# Designing a nanobody against a DNA ligase BRCT domain

The target is the BRCT domain of DNA ligase from Anaplasma phagocytophilum.

Target sequence: ETASPISGKTIVFTGVLEDMSRNEAAKYAETLGAKVGNTVTTKTDILVAGSNSGSKLDTARKLGIQVMNESEWKDLLKTVSNSE

Starting nanobody, numbered sequentially along the chain: EVQLVESGGGVVQPGGSLRLSCAASGFTISNLIMYWYRQAAGIERELIASISRDGNTRYVKSVKGRFTISRDNSENTMYLQMNSLRAEDTGLYYCAKLPYSSDGTEKPSSSSPFYWGQGTLVTVSS

In silico complex, binder last:
């Protein structure tokens, strides 16, 4: 039972991440208690968008879903991993 | 301009109740994850509750069953109902959101991934 800011939240990754693969990012998110989805829906809480993001980014903007870039995602990870 | 204003804090005896409010302006809370954090003196802020876009709530173990987070989208306001208060609940309570937005109106902060309110003080003492 993880007390992270993304615990129980649904996250979708899209595009190309420079410092980690999307698979690595999904793994980290799941470790912190998040659910990782493959498509953007009204249940999506956060879209993490790398470069060359396509229709998922457009859908997230249309639905009003919070969007993060890779730098912002890494900053969020720092807030939950600094206690190690 | 984005603003979060907490209110409803005060002094209460152990076992008492308080309801905190977080009034948001400059954005609409209905589409966002919203959070409550608290900070005791000399300690880093700790997450205590969150409410997701679809209304699902989560709580840390120390407050689960005693605190209830809720949101009134028509008032653009989030609440924290705190029951069965204990001395260890004393602290400064902050509402928070992530600083990033799908419409691009908010800028990320290099010093924190969260946008914070000013805080409201809760003191639980006998």
């Amino acid at each position: 039972e993880t007390a992270s800011p993304i615990s129980g939240k649904t996250i979708v990754f899209t595009g190309v991440l420079e410092d980690m693969s999307r698979n690595e990012a999904a793994k980290y998110a799941e470790t912190l208690g998040a659910k990782v989805g493959n498509t953007v829906t009204t249940k999506t809480d956060i879209l993490v968008a790398g470069s060359n993001s396509g229709s998922k980014l457009d859908t997230a903007r249309k639905l009003g879903i919070q969007v993060m870039n890779e730098s912002e995602w890494k900053d969020l990870l720092k807030t939950v991993s600094n206690s190690e | 301009e984005v603003q979060l204003v907490e209110s409803g804090g005060g002094v209460v005896q152990p076992g008492g109740s308080l309801r905190l409010s977080c009034a948001a302006s400059g954005f609409t809370i209905s589409n966002l994850i919203m959070y409550w954090y608290r900070q005791a003196a000399g300690i880093e802020r700790e997450l205590i509750a969150s409410i997701s876009r679809d209304g699902n709530t989560r709580y840390v173990k120390s407050v689960k069953g005693r605190f209830t987070i809720s949101r009134d989208n028509s008032e653009n306001t989030m609440y924290l109902q705190m029951n069965s208060l204990r001395a260890e609940d004393t602290g400064l309570y902050y509402c928070a959101k992530l600083p990033y937005s799908s419409d691009g109106t908010e800028k990320p902060s290099s010093s924190s991934p969260f946008y914070w309110g000013q805080g409201t003080l809760v003191t639980v003492s006998s």

All structures and binding outcomes here come from computation, and none has been measured.

Step 1. P99N and D103T, both in CDR3, raise predicted affinity, and this variant becomes the parent, the design on which further changes are made. Position 99 has no steady target contact before or after. Thr103 gains a backbone hydrogen bond to target Arg61, and binder Leu98 now reaches target Leu76. Removing a rigid proline may let the loop settle differently, though either change could be responsible.

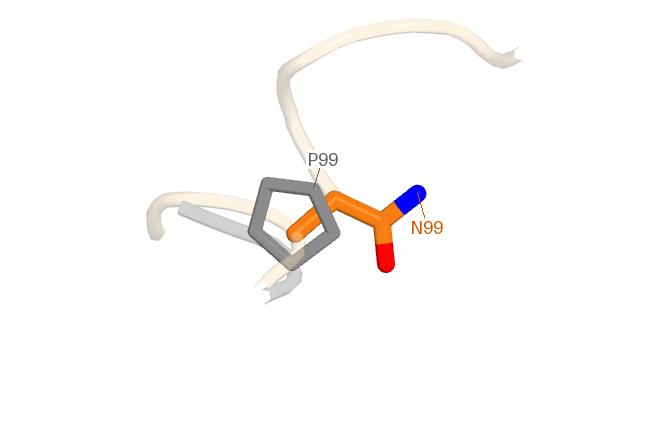
P99N, with no target residue near enough to draw; close-ups show old side chains in gray, new ones in orange and target residues in blue. In every panel, a dashed line is a polar contact in that particular model; only those that persist from model to model count as bonds in the text.

Step 2. S52A in CDR2, with L98I, Y100N and P113A in CDR3, is disfavored by the calculation, so the parent stays. Ala52 still meets target Lys9, and Ala113 gains a backbone hydrogen bond to target Asp75. However, Ile98 loses target Leu76, and Asn100 gives up the tyrosine's contact with target Met68. Poorer coverage of these two hydrophobic residues is a plausible cost.

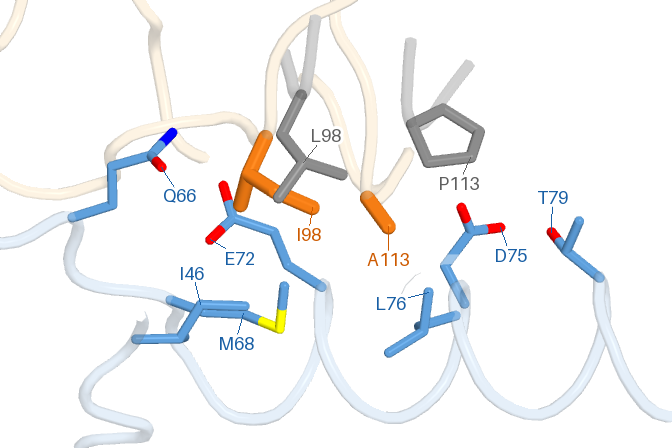
P113A and L98I, with target Met68, Glu72, Asp75, Leu76 and Thr79.

Step 3. With S52Q and R53V in CDR2 and S102Q and T105K in CDR3, predicted affinity is far lower, and the changes are dropped. The variant cannot be placed reliably on the target. In the parent, Arg53 hydrogen-bonds to the target backbone at Thr42, Leu63 and Gly64, which a valine side chain cannot do. Glutamine may also be too large for Ser52's spot against target Lys9.

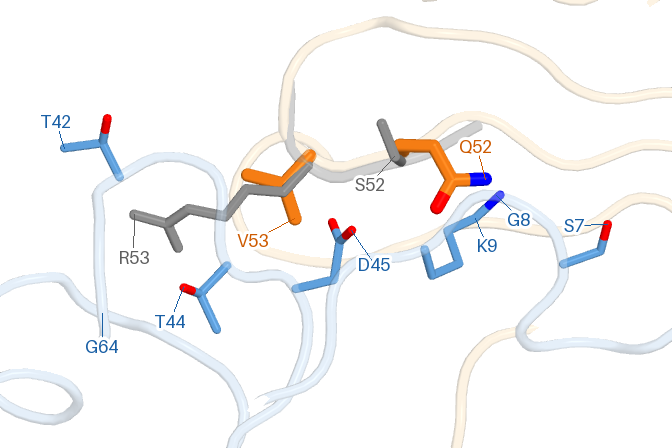
R53V and S52Q, with the variant laid onto the parent's pose near target Lys9, Thr42, Asp45 and Gly64.

Step 4. The CDR1 pair I33Y and Y35W is strongly disfavored and is discarded. The parent's Ile33 nestles against target Lys9, Asp45 and Ile46, while its Tyr35 rests on target Pro5 and hydrogen-bonds to that residue's backbone. Enlarging both may overfill the site, but the variant yields no trustworthy complex in which to check.

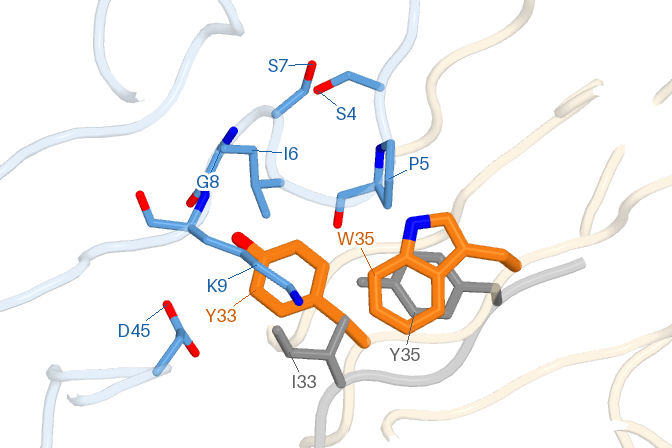
I33Y and Y35W, with target Pro5, Lys9 and Asp45.

Step 5. Y100V, alone in CDR3, is favored by the calculation and gives the new parent. Valine keeps the tyrosine's contact with target Met68 and adds one with Glu72, on a target helix. A compact, branched side chain seems to fit between these residues better than a long aromatic one.

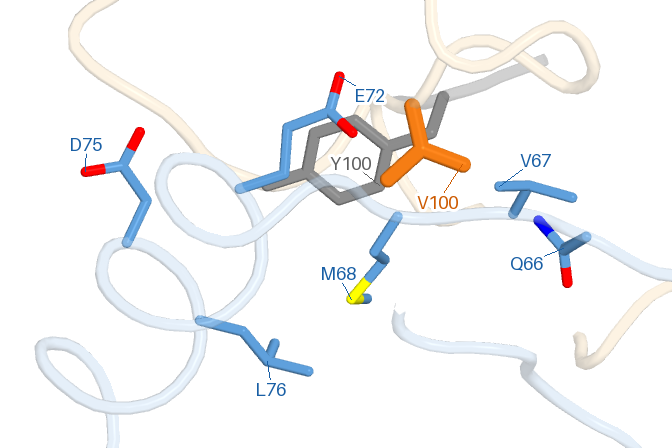
Y100V, with target Gln66, Val67, Met68 and Glu72.

Step 6. D54H in CDR2 leaves predicted affinity about the same, and the parent stands. Asp54 only grazes target Lys43, whereas histidine lies against target Thr42 and Lys43 and hydrogen-bonds to the Thr42 backbone. Binder Arg53 also gains a bond to the backbone of target Thr44. New polar contacts can bring little net gain, perhaps because they replace bonds to water.

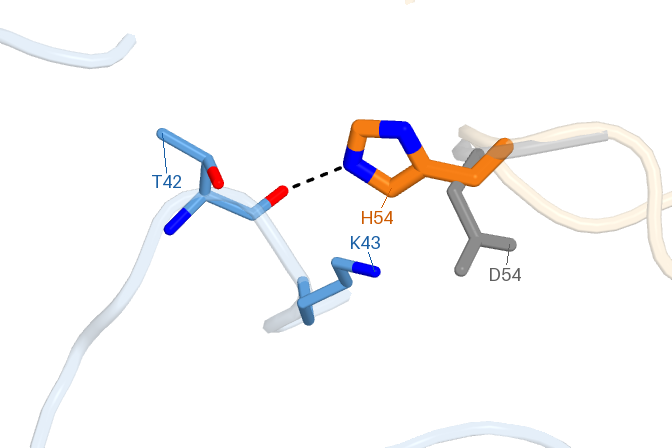
D54H, with target Thr42 and Lys43.

Step 7. The calculation is indifferent to D54E and R58K in CDR2 combined with S102E and K107T in CDR3, so none is kept. Lys58 touches target Ser7 and Gly8 without the arginine's close approach to the like-charged target Lys35. Thr107 loses the lysine's contact with target Glu72, while binder Ser101 gains a hydrogen bond there. Binder Thr103 lets go of target Arg61. These gains and losses may cancel.

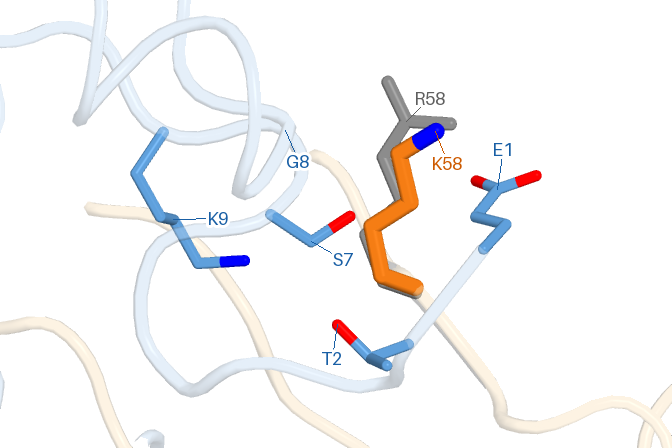
R58K, with target Ser7, Gly8 and Lys9.

Step 8. G104Y and P108R in CDR3 make no real difference to predicted affinity, and the parent is retained. Replacing a glycine at the fringe, Tyr104 lies against target Ala49, Leu57, Arg61 and Val67. Arg108 forms a salt bridge with target Asp75, where proline had no lasting contact. Binder Thr103 loses its bond to target Arg61, but the contacts do not clearly explain why so much added surface earns nothing.

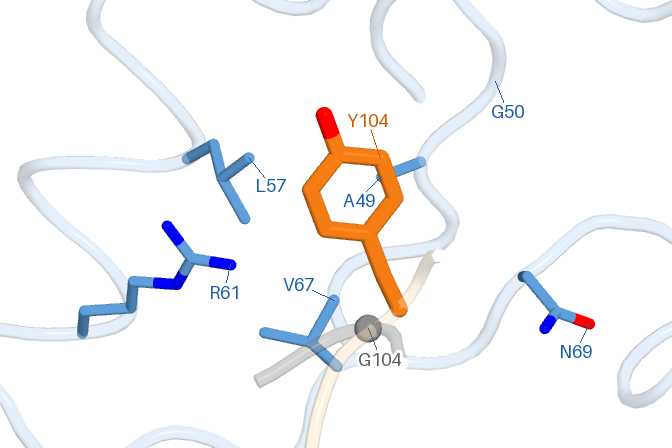
G104Y, with target Ala49, Leu57, Arg61, Val67 and Asn69.

Step 9. D54T and N56D in CDR2, plus V100Y and S102T in CDR3, come out level with the parent and are not adopted. The restored Tyr100 lacks valine's contact with target Met68 and only skims target Glu72. Meanwhile Thr102 settles against target Val67 and Thr54 against target Lys43. Given step 5, the other changes may be offsetting a cost at position 100.

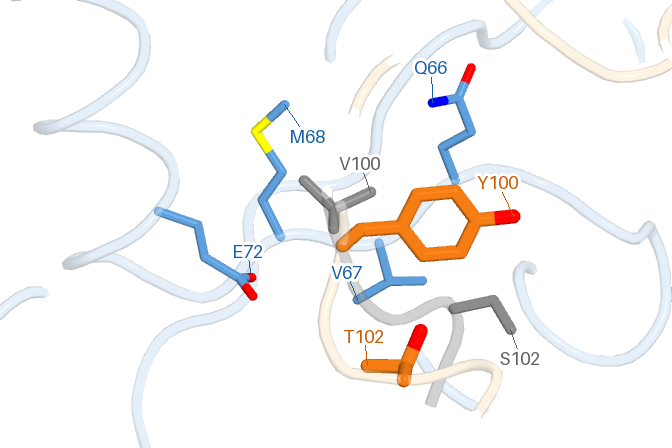
V100Y and S102T, with target Gln66, Val67, Met68 and Glu72.

Step 10. Predicted affinity falls sharply with L32T in CDR1, S50E in CDR2, and E106L and F114Q in CDR3, and the set is dropped. No dependable binding arrangement emerges. In the parent, Leu32 contacts target Gln66, Ser50 hydrogen-bonds to target Lys9, and Phe114 covers target Pro5 and Leu76. Glutamate could pair with lysine but may be too long here, and glutamine is a poor substitute for a hydrophobic ring. The effects cannot be separated.

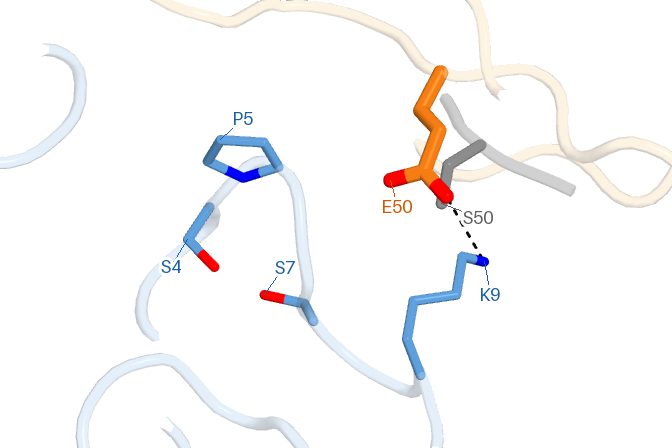
S50E, with target Ser4, Pro5, Ser7 and Lys9.

Step 11. D54W in CDR2, with S102M, T103S and G104W in CDR3, is disfavored and left behind. Trp54 leans on target Lys43, but Met102 makes only glancing contacts and Trp104 finds no steady partner. Ser103 lacks threonine's backbone bond to target Arg61, and binder Arg53 loses its bond to target Gly64. The added hydrophobic bulk apparently buries too little to repay these losses.

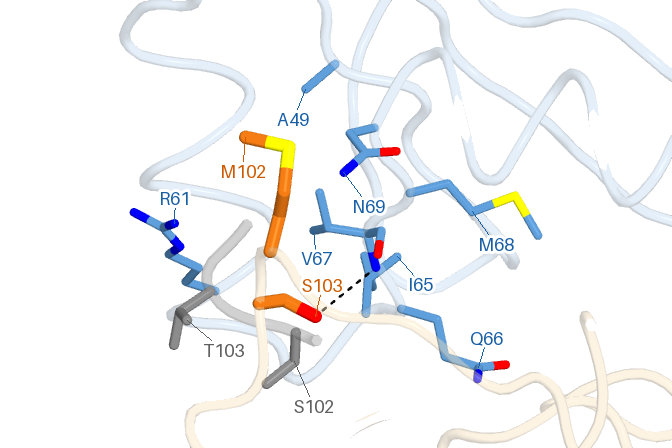
S102M and T103S, with the parent laid onto the new pose near target Arg61, Val67, Met68 and Asn69.

Step 12. I33D and Y35W in CDR1, with S102Q and K107N in CDR3, give much lower predicted affinity and are not kept. Asp33 loses isoleucine's contact with target Ile46 and its backbone bond to target Gln66, and it puts a negative charge beside target Asp45. That makes it the leading suspect. Trp35 retains tyrosine's contacts with target Pro5, although binder Phe114 loses its hold on that proline.

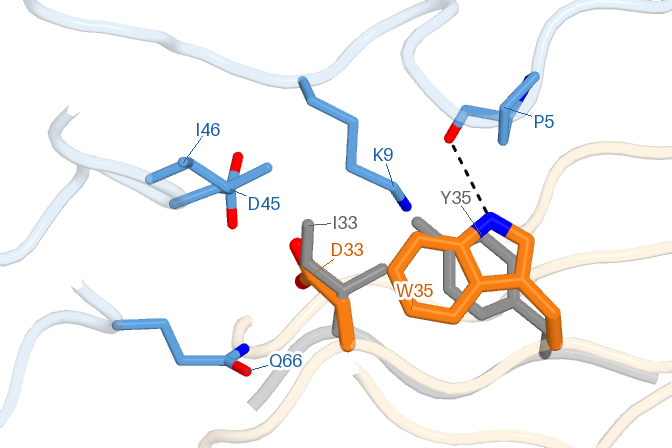
I33D and Y35W, with target Pro5, Lys9, Asp45, Ile46 and Gln66.

Step 13. The calculation disfavors S102D and F114V in CDR3, leaving the parent in place. Asp102, like serine, merely brushes target Arg61 and Val67. Phe114 spans target Pro5 and Leu76, whereas valine scarcely reaches the leucine. Binder Leu98 also loses target Met68, and binder Thr103 its bond to target Arg61. The large ring probably helps hold this hydrophobic cluster together.

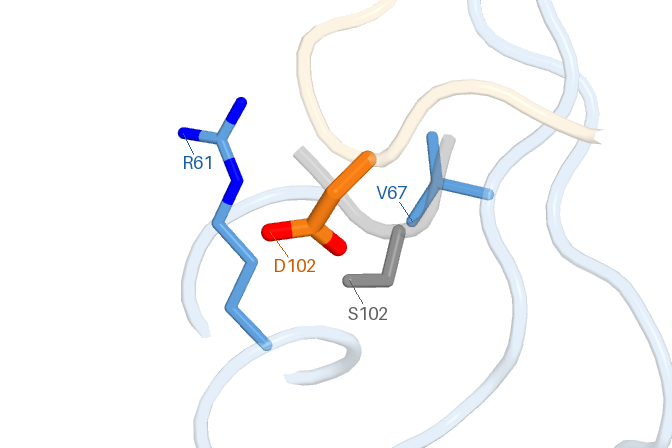
S102D, with target Arg61 and Val67.

Step 14. D54H in CDR2 and S111R in CDR3 leave predicted affinity essentially unchanged and are not carried forward. His54 sits more firmly against target Lys43 than aspartate does, this time without the hydrogen bond seen in step 6. Position 111 has no steady target contact as serine or arginine, consistent with the flat result.

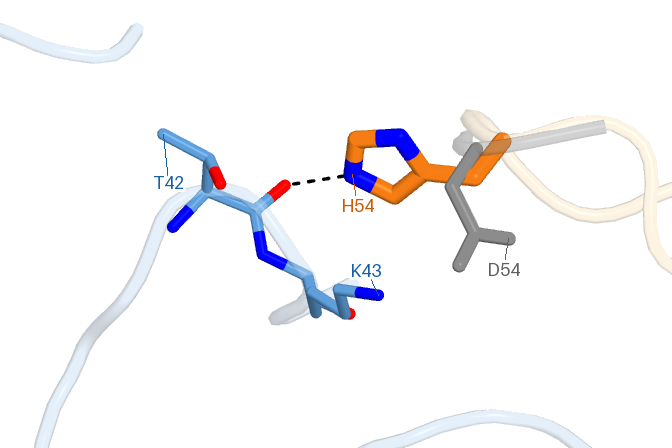
D54H, with target Thr42 and Lys43.

Step 15. With T28S in CDR1, D54H in CDR2, and P108R and P113A in CDR3, predicted affinity is higher, and all four pass into the new parent. His54 hydrogen-bonds to the backbone of target Thr42. Ala113 keeps target Asp75 but gives up proline's contacts with target Leu76 and Thr79, while Ser28 and Arg108 have no steady partners. Binder Asn31 takes over from binder Arg53 in bonding to target Gly64, framework Leu47 reaches target Pro5, and binder Thr103 releases target Arg61. Since D54H alone was neutral, the gain may reflect a small overall reseating, with no single change able to take credit.

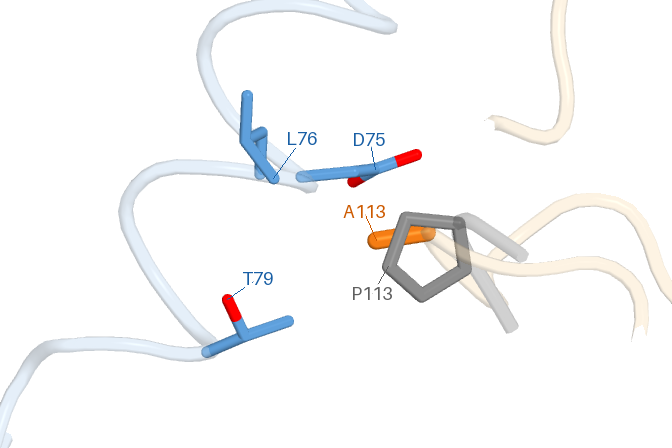
P113A, with target Asp75, Leu76 and Thr79.

Step 16. S52I in CDR2 and L98V in CDR3 are heavily disfavored, so the parent stays. Leu98 rests on target Met68 and Leu76, but the shorter valine only grazes the methionine and misses the leucine. Ile52 extends beyond target Lys9 to target Asp45, which binder Ile33 no longer touches. Crowding at one site and a gap at the other may both contribute.

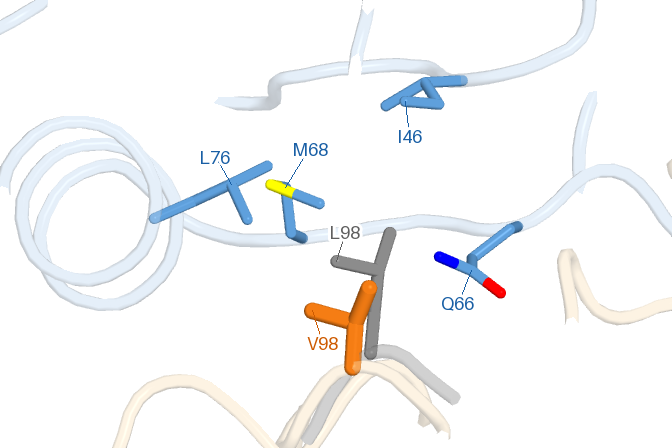
L98V, with target Ile46, Gln66, Met68 and Leu76.

Step 17. Y35H in CDR1, S52T and Y59V in CDR2, and L98Y in CDR3 lower predicted affinity and are dropped. His35 still touches target Pro5 but loses the hydrogen bond to its backbone. Tyr98 supplies such a bond and contacts target Ile46, Met68 and Leu76, while Thr52 stays against target Lys9. Binder Asn31 loses its bond to target Gly64, and framework Val60 leaves target Ala3. These mixed shifts point to no clear cause.

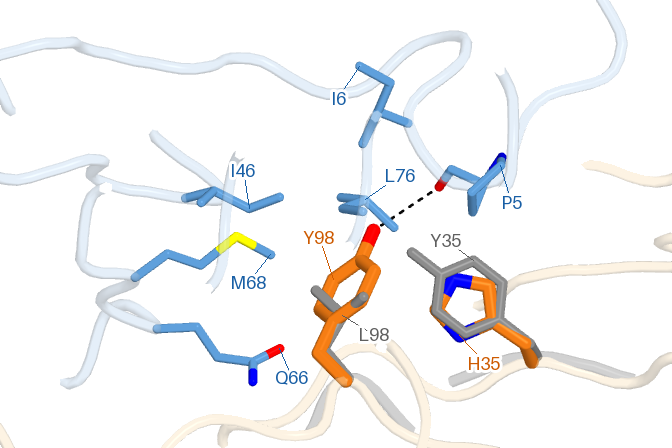
L98Y and Y35H, with target Pro5, Ile46, Met68 and Leu76.

Step 18. S52D, alone in CDR2, is disfavored by the calculation and is not kept. Like serine, aspartate lies against target Lys9, but it forms no salt bridge and sits close to target Asp45. Repulsion between the acids is a likely explanation. Farther away, binder Leu98 loses target Leu76 and binder Phe114 loses target Thr79, suggesting that the disturbance spreads.

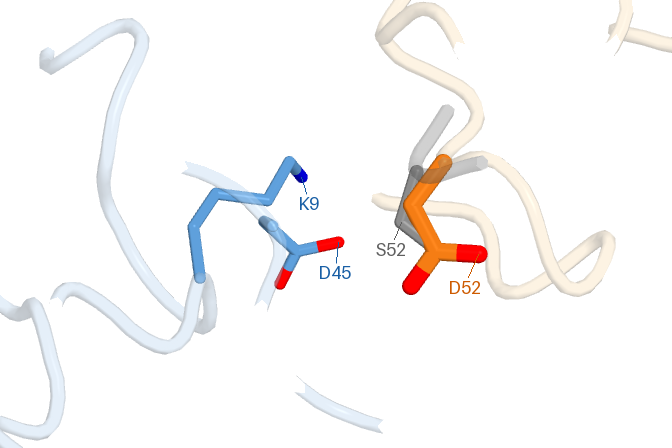
S52D, with target Lys9 and Asp45.

The best design overall comes from step 15 and carries T28S, D54H, P99N, Y100V, D103T, P108R and P113A. Its predicted affinity is far higher than that of the starting nanobody, and its interface is modelled with confidence.

Final sequence: EVQLVESGGGVVQPGGSLRLSCAASGFSISNLIMYWYRQAAGIERELIASISRHGNTRYVKSVKGRFTISRDNSENTMYLQMNSLRAEDTGLYYCAKLNVSSTGTEKRSSSSAFYWGQGTLVTVSS

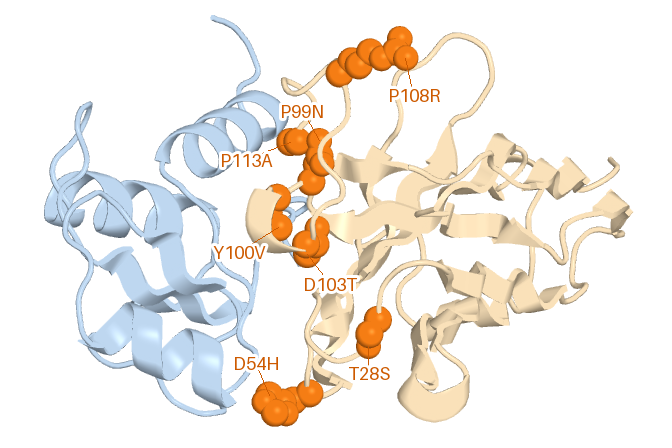
The final complex, with the target in pale blue, the binder in pale orange and side chains that differ from the start as orange spheres.

What does this target want from a binder? The predictions favor hydrophobic cover over target Pro5, Met68 and Leu76, supplied by a leucine at binder position 98, a compact valine at 100 and a phenylalanine at 114. They also favor keeping binder Ile33 against target Ile46, and binder Tyr35 hydrogen-bonded to the backbone of target Pro5. Of these preferences, only the valine was tested alone.

Around target Lys9, the predictions favor small, neutral serines at binder positions 50 and 52. Nearby, binder Asn31, Arg53 and His54 offer hydrogen bonds to the target backbone, although position 54 tolerates several side chains.

The calculations argue against acids at binder positions 33 and 52, beside target Asp45, against enlarging 33 and 35 together, and against shorter side chains at 53, 98 or 114. Most of those warnings rest on combined changes. Extra bulk at CDR3 positions 102, 104 and 111 shows no predicted benefit in the combinations tried, even when it adds contacts.